# Tuning a minibinder against CMP-N-acetylneuraminic acid synthetase

The target is a bacterial CMP-N-acetylneuraminic acid synthetase.

Target sequence: MKVLGVIVARGGSKGVPGKNLKLLNGLPLIRYSIDAAKNAKKLTDFLVSTDSNEIADFAKDSGALVPFVRPNDLANDVISPMYAVLHAKKMMESQGKEYDAILMLQPTAPFRMSDDIDGAISLLESTKADSVISVVDVGSYHPARMKYLEGDRLIDPPFCEAYENQRRQELKPMYIRNGAIYLTKNSILEGESFKGKDCRAWVMSWQRSVNIDTQEDFLYAEWLATRGLIN

Starting binder: HGGGMTPSEQSSAGHILRQKFMVYLAAYNRLKDYAEENGLELTTKYNPDSPEYNELLDDVLEAKEEAQDYEDDIESR

This is the structural model for those sequences.
């Protein structure tokens, strides 16, 4: 199976300015995703999609391809990163490259490792599914305990717990996408979907599922990495 | 590590650890803000001229210890 990795890394960031090049435990944030992709054995090619010359220069120095500049209209807060992935796909196809699947990698999930990439690719190959998306067990945030709030009124959603304070082991296990892996067959991605109809889950630990959106997230990730808590 | 815990229990422990880290971070920011407002050096040593600084520092050290103790507890499970 031929798989293209696309590391999506725009230059602008509101939550943590300069996030992709900010040092996390002595390494720029994007470096974690570059190293994971570089060390993955089942990834055919990988590239960085960015609008930033600084990110592009760092990525090239780190051993990643940057075969094009991401258009500015695909590098803002409003546009889904899917369109950066679709753009990268089209650019590589215009150069005569052929891939069976596309893997989106977000630098905001720095602790997703090369064995997560290889495991997701193996799962897609063996199941012949449309996609593999990484997830983590929700733990204490099980959605059966979630409520809507309308003013000061607490409103049950359709999937609420069957009775008040239902024990966690009585609830159906639930998982949430952790943003770390979106692996999709090329034909499904052409329909502007990461998931398709037959989507399989790559389950990751909570430690590998850290996602960085805020400065507090960044400081937390730094603490975990410094303390040797990432497996 | 966590060998006696289910995936759900592990994720719940991760949420608690994050909450304890956030308590520590909040205490640290209060100490930092106090030091800046009063022209004091931000350090882990007691300041003999500022009982208020020392109370805020105690909060930081206690919260940090609680987070570290909890991470050790998780690793031992």
């Amino acid at each position: 199976m031929k798989v293209l990795g696309v590391i999506v890394a725009r230059g602008g960031s509101k939550g943590v300015p300069g996030k992709n090049l900010k040092l996390l435990n002595g390494l720029p944030l994007i470096r974690y995703s570059i190293d994971a992709a570089k060390n993955a054995k089942k990834l055919t090619d990988f590239l960085v999609s960015t609008d930033s010359n600084e990110i592009a220069d760092f990525a090239k120095d780190s051993g990643a391809l940057v075969p094009f500049v991401r258009p500015n209209d695909l590098a803002n807060d409003v546009i889904s990163p899917m369109y950066a992935v679709l753009h990268a796909k089209k650019m590589m196809e215009s150069q005569g490259k052929e891939y069976d699947a596309i893997l989106m990698l977000q630098p905001t999930a720095p602790f997703r490792m090369s064995d997560d990439i290889d495991g997701a690719i193996s799962l897609l190959e063996s199941t012949k599914a449309d996609s593999v998306i990484s997830v983590v067990d929700v733990g204490s945030y099980h959605p059966a305990r979630m409520k809507y709030l309308e003013g000061d009124r607490l409103i049950d959603p359709p999937f609420c717990e069957a009775y008040e304070n239902q024990r966690r082991q009585e609830l159906k296990p639930m998982y949430i996408r952790n943003g770390a892996i979106y692996l999709t067959k090329n034909s499904i991605l052409e329909g502007e979907s990461f998931k398709g109809k037959d989507c399989r889950a790559w389950v990751m630990s909570w430690q590998r599922s850290v996602n960085i959106d805020t400065q507090e997230d960044f400081l937390y990730a730094e603490w975990l990495a410094t303390r040797g808590l990432i497996n | 590590h966590g060998g006696g815990m289910t995936p759900s229990e592990q994720s719940s422990a991760g949420h608690i650890l994050r909450q304890k880290f956030m308590v520590y971070l909040a205490a640290y920011n209060r100490l930092k803000d106090y030091a800046e407002e009063n022209g004091l050096e931000l350090t882990t040593k007691y300041n003999p001229d500022s009982p208020e600084y020392n109370e805020l520092l105690d909060d930081v050290l206690e919260a940090k210890e609680e987070a570290q103790d909890y991470e050790d507890d998780i690793e031992s499970r």

Every structure and every effect on binding described here is a computed prediction, plausible but not measured.

## 1. S12T+H15N+Q68D

In the binder's first helix, S12 hydrogen bonds to the target's R168 and S140 backbone, while H15 bonds to the V138 backbone and rests against Y141. In the second helix, Q68 leans on target R227.

Predicted affinity rises, and this mutant becomes the template for further mutations. T12 keeps the backbone bond and packs against S140 but lets go of R168. N15 preserves the histidine's contacts and adds a hydrogen bond to S140, and D68 forms a salt bridge with R227. These gains probably outweigh the losses, which include binder A67's contact with target W223, though no single mutation can take the credit.

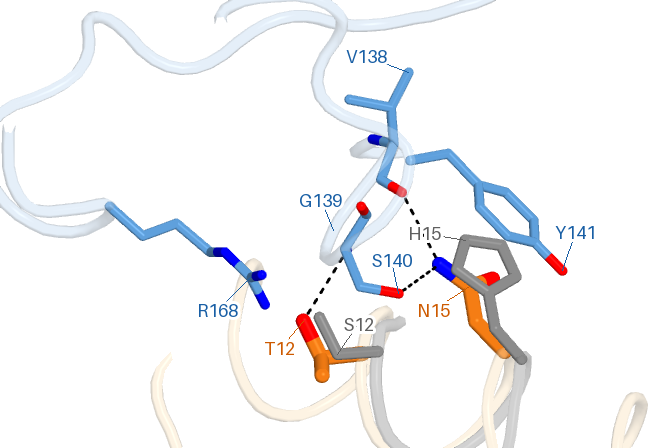
H15N and S12T near target V138, S140, Y141 and R168, with old side chains in gray, new ones in orange and target residues in blue. Each close-up shows one of several predicted models, with close polar atoms joined by dashes; a bond that most other predictions lack is treated as absent in the text.

## 2. L17V+F21M+D68E

Binder L17 lies against target W206 and W223, F21 nestles among L219, Y220 and W223, and D68 pairs with R227.

Predicted affinity falls sharply, and the binder cannot be placed reliably. A shorter side chain at 17 and the loss of the ring at 21 may leave this hydrophobic patch poorly covered.

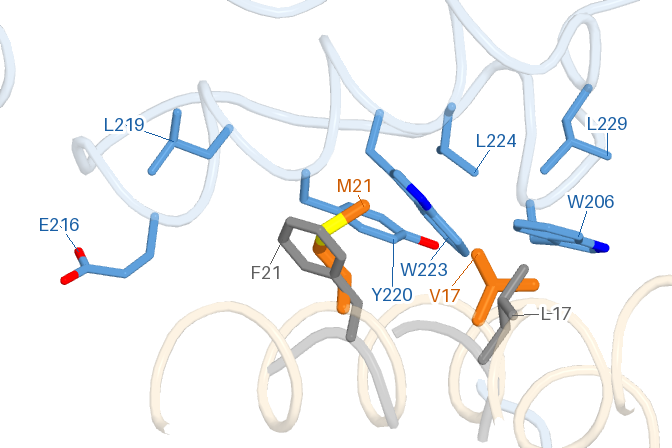
F21M and L17V, overlaid on the template's pose, near target W206, L219, Y220 and W223.

## 3. P7M+R18A+F21Y

P7 only grazes target D137. Binder R18 makes a salt bridge with D217 and lies along Y220, part of the target's hydrophobic patch around F21.

This mutant is expected to be a far weaker binder, and no trustworthy complex emerges. Alanine cannot make the salt bridge, and tyrosine brings a hydroxyl into greasy surroundings; either could be responsible.

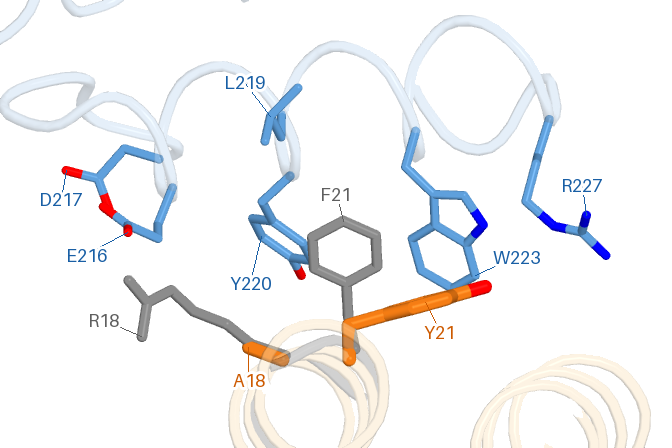
F21Y and R18A, overlaid on the template's pose, near target D217, L219, Y220 and W223.

## 4. S8T+G14I+E71Y

S8 hydrogen bonds to target D137, and G14 brushes W206 and Y220. Binder E71 lies against R227 and L229, forming a salt bridge with the arginine.

The mutations are predicted to destabilize the complex severely, leaving its geometry uncertain. A branched isoleucine may not fit where glycine sits close to the target's aromatic rings, but the other changes could also contribute.

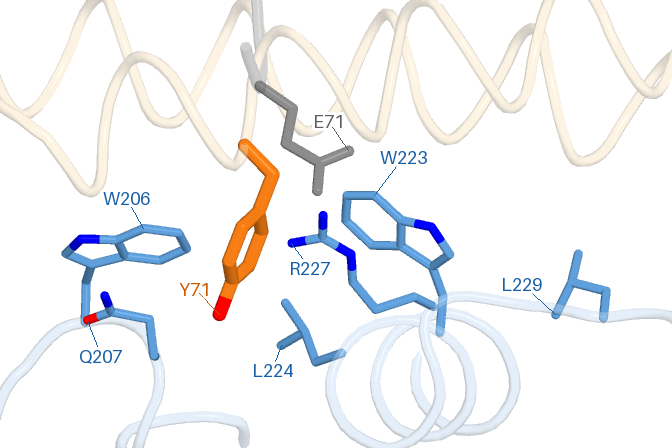
E71Y near target W223, L224, R227 and L229.

## 5. S11Q+N15H+R18K

All the replaced residues make polar contacts with the target: S11 with the D137 backbone, N15 with S140 and the V138 backbone, and R18 with D217.

Predicted affinity is much lower, with no dependable binding mode. Histidine at 15 is compatible with the starting complex, so suspicion falls more on the longer glutamine, or on lysine, which keeps arginine's charge but lacks its flat, hydrogen-bonding head.

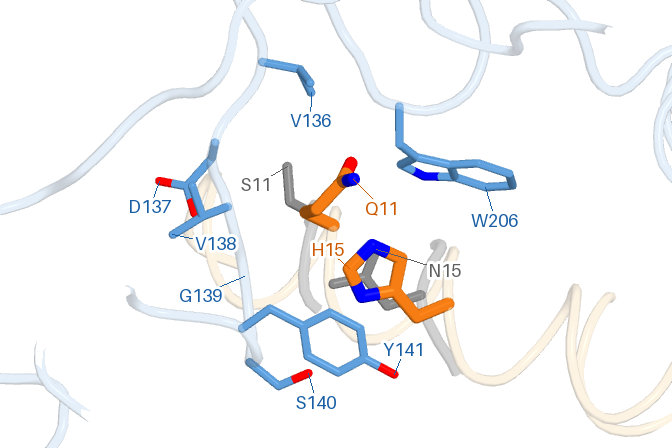
S11Q and N15H near target D137, V138, S140 and Y141.

## 6. G14R+E71L+E75K

G14 has only a glancing contact with target W206 and Y220. On the binder's second helix, E71 pairs with R227, and both E71 and E75 touch L229.

Predicted affinity is about the same, so the template stays. The binder shifts: R14 reaches the target's D137 backbone and W206, L71 packs against W223, L224 and R227, and binder Y24 picks up W223 and L229. Meanwhile Q10 and S11 lose their hydrogen bonds to the target, and K75 puts a positive charge near R227. Gains and losses appear to cancel.

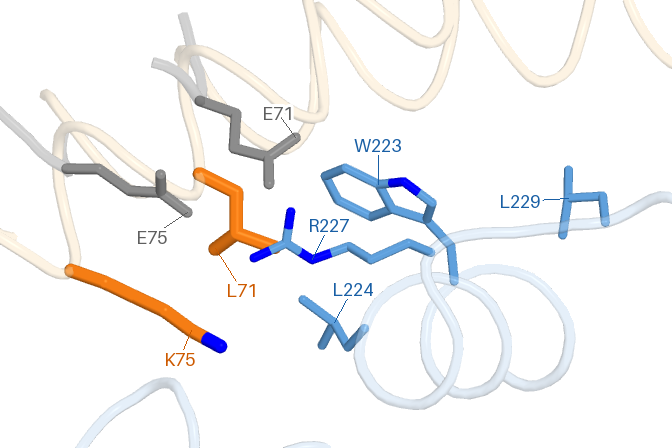
E71L and E75K near target W223, L224, R227 and L229.

## 7. E71V

Here E71 changes alone, giving up the charge that pairs with target R227 beside L229.

The mutation is predicted to boost binding and joins the template. V71 packs against target W223, R227 and L229, and binder A67 regains its contact with W223. A compact hydrophobic side chain seems to suit this spot better than a carboxylate, perhaps because binder D68 already offers R227 a negative partner.

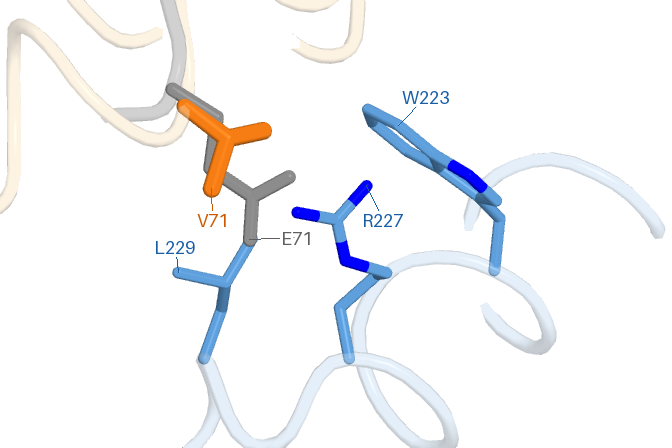
E71V near target W223, R227 and L229.

## 8. P7L+S8R+F21K

In this template, P7 and S8 only skim the target around D137, whereas F21 sits against L219, Y220 and W223.

Predicted affinity falls steeply, and the binder's position becomes unclear. The likeliest cause is F21K, which trades an aromatic ring for a charge that is costly to bury, although it is not tested alone.

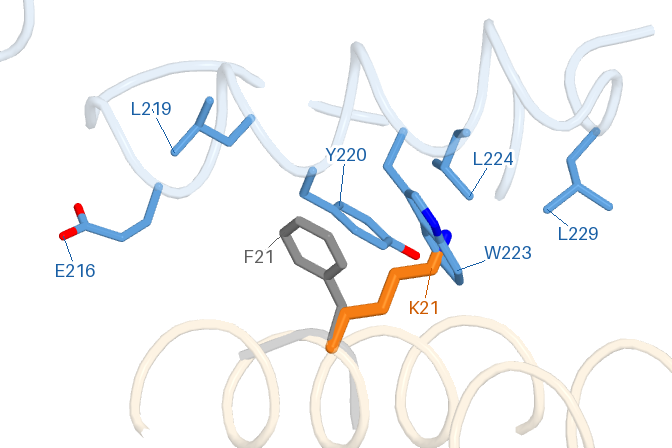
F21K, overlaid on the template's pose, near target L219, Y220 and W223.

## 9. P7R+E65K+E75Q

P7 scarcely reaches target D137, E65 has no lasting contact with the target, and E75 rests on L229.

Together the mutations are predicted to stabilize the complex, and all are carried forward. R7 packs against target D137 and V203, and binder S8 recovers its hydrogen bond to D137. Q75 keeps L229 and adds a hydrogen bond to the R227 backbone. Arginine's reach and glutamine's ability to donate a hydrogen bond are plausible reasons, though a contribution from K65 cannot be excluded.

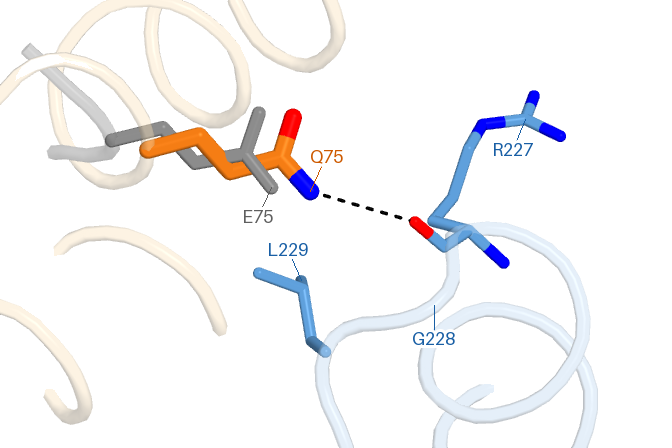
E75Q near target R227, G228 and L229.

## 10. L31Y+K32E+T44N

L31 and K32 sit in the binder's first helix and T44 in a loop, none in steady contact with the target.

Predicted affinity is essentially unchanged, and the mutations are not kept. The new side chains do not engage the target either, which probably explains why even a charge reversal matters so little.

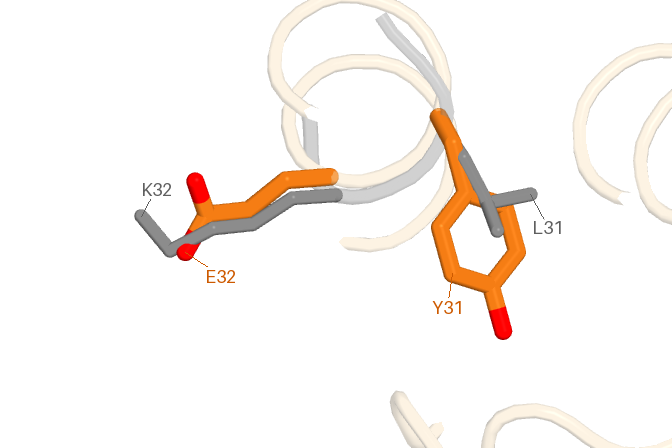
L31Y and K32E, with no target residue near enough to draw.

## 11. S50D

S50 is another binder loop residue without a regular partner on the target.

Predicted affinity holds level, and the template keeps its serine. D50 finds no partner either, so its charge is presumably too remote to matter.

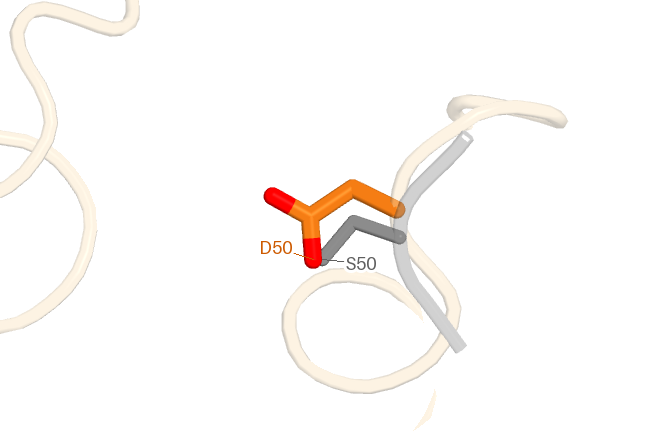
S50D, with no target residue close enough to show.

## 12. L17K

Binder L17 lies against the target's tryptophans W206 and W223.

This mutation alone is predicted to diminish binding drastically, and no convincing complex forms. Lysine probably loses leucine's snug, branched fit while bringing a water-loving charge into a nonpolar contact. That also makes L17V a more credible suspect in mutant 2.

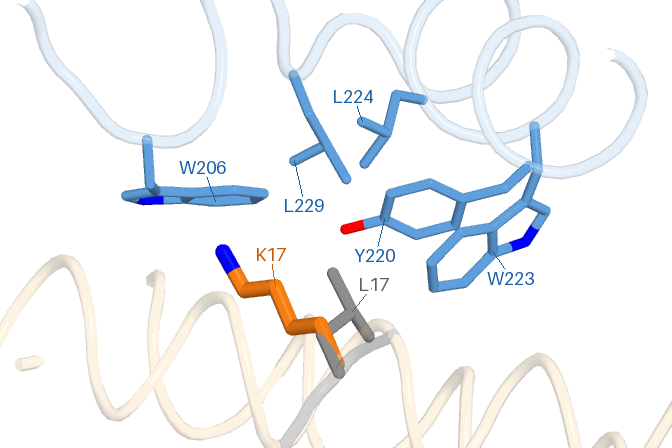
L17K near target W206, Y220 and W223.

## 13. Q10H+S11V+D68Q

Q10 makes a backbone hydrogen bond with target W206, S11 bonds to the D137 backbone, and D68 pairs with R227.

The result is expected to be a much weaker binder, with no well-defined position on the target. Valine lacks serine's hydroxyl, and glutamine cannot form a salt bridge. Since the starting complex accommodates Q68, the first-helix changes are the likelier source of so large a drop.

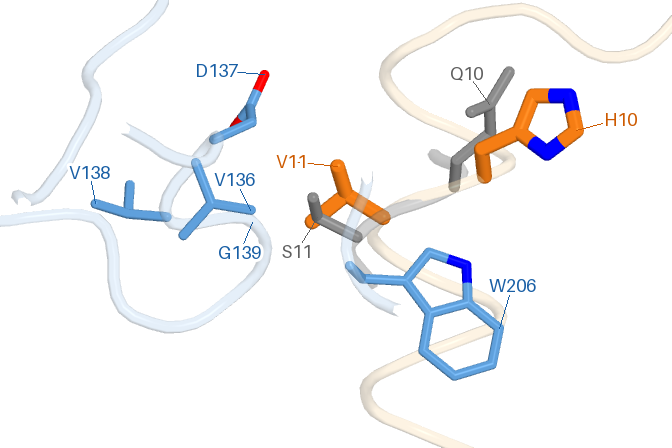
S11V and Q10H near target D137, V138 and W206.

## 14. G3S+S50D+V60A

G3 and S50 lie in binder loops and V60 in the second helix; none touches the target consistently.

There is no appreciable change in predicted affinity, and the template stands. The replacements also stay out of the interface, suggesting that these positions tolerate modest changes.

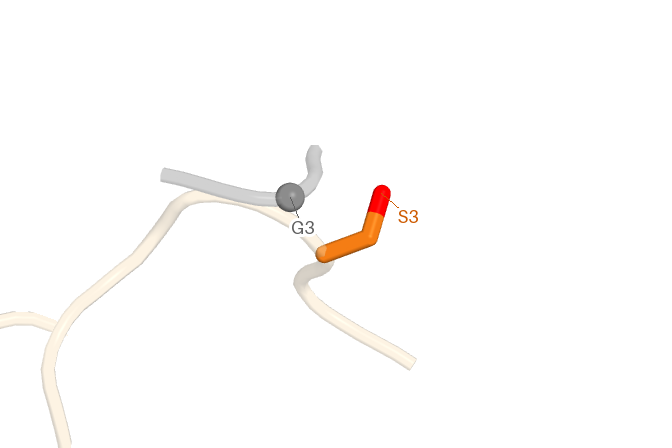
G3S, with no target residue within drawing range.

## 15. R18Y+D68M+V71A

R18 and D68 form salt bridges with target D217 and R227, respectively, and V71 fits against W223 and L229.

Predicted affinity is lower, so the mutant is set aside. Y18 still lies on Y220 and hydrogen bonds to D217, but M68 only brushes W223 and R227, and A71 keeps W223 while losing L229. Binder T12 gains a hydrogen bond to target R168, apparently too little to offset the lost charge pairing and thinner packing.

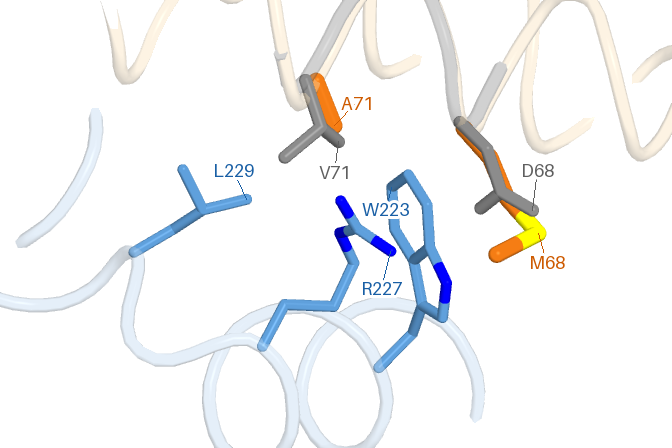
V71A and D68M near target W223, R227 and L229.

## 16. Q10I+F21Y+M22H

Q10 has its backbone bond with target W206, F21 covers L219, Y220 and W223, and M22 lies across E216 and Y220.

The combination is predicted to destabilize the complex greatly, and its contacts cannot be read with confidence. More polar rings at 21 and 22 may spoil the packing. Both mutants containing F21Y fare badly, but neither isolates it.

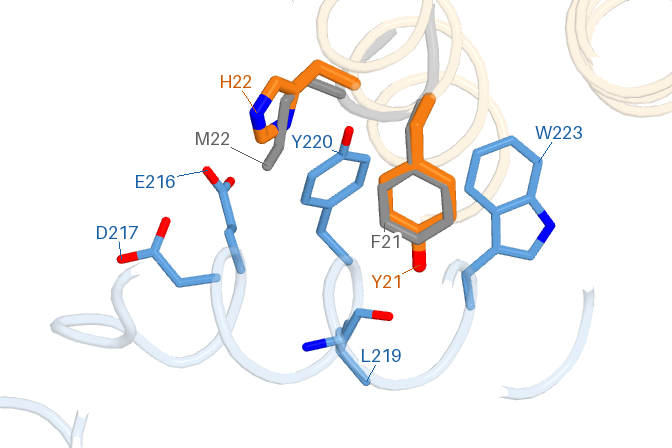
F21Y and M22H near target E216, L219, Y220 and W223.

## 17. L17K+R18D+I74S

L17 contacts target W206 and W223, R18 engages D217 and Y220, and I74 has no stable target contact.

Predicted affinity is far lower, with no reliable bound arrangement, and the template is retained. L17K has a similar effect by itself, and an aspartate at 18 would probably add repulsion from target D217.

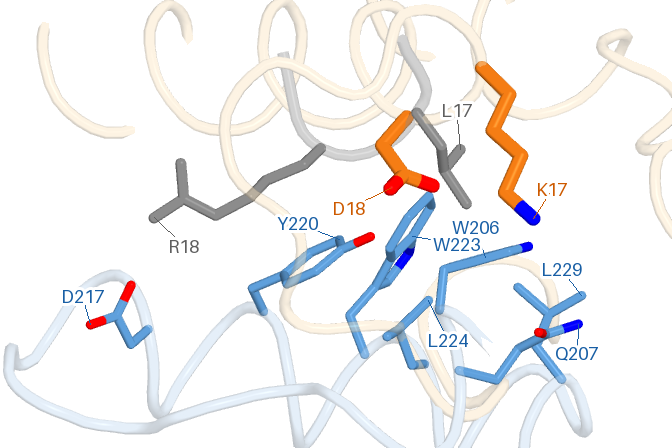
L17K and R18D, overlaid on the template's pose, near target W206, D217, Y220 and W223.

## What this target wants from a binder

The best design is mutant 9, which carries P7R+S12T+H15N+E65K+Q68D+E71V+E75Q. Its predicted affinity is far higher than the starting binder's, and its interface is modelled with confidence.

Final sequence: HGGGMTRSEQSTAGNILRQKFMVYLAAYNRLKDYAEENGLELTTKYNPDSPEYNELLDDVLEAKKEADDYVDDIQSR

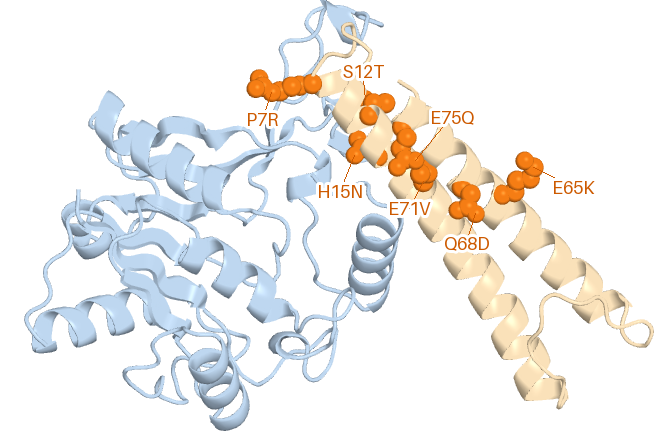
The final complex, with the target in pale blue, the binder in pale orange and side chains that differ from the start as orange spheres.

The predictions favor a hydrophobic center: binder L17 against target W206 and W223, and F21 against L219, Y220 and W223, flanked by M22, L25 and A67. Position 71 does better with valine than with glutamate. The evidence is cleanest at 17 and 71, where single mutations isolate the effects.

Around that center, they favor complementary charges, with binder R18 facing target D217 and D68 facing R227. Along the target's D137 to Y141 stretch, small polar side chains at binder positions 8, 11, 12 and 15 supply hydrogen bonds, often to the backbone, while Q10 makes its backbone bond with W206. At the edges, a long arginine at 7 and a neutral glutamine at 75 extend the interface. These preferences are less certain because the mutations come in groups.

The predictions argue against a lysine at 17 and, more tentatively, against added polarity at 21 and 22, larger side chains at 11, and removing the charges at 18 and 68. Mutants that change only positions outside the interface leave predicted affinity about where it is.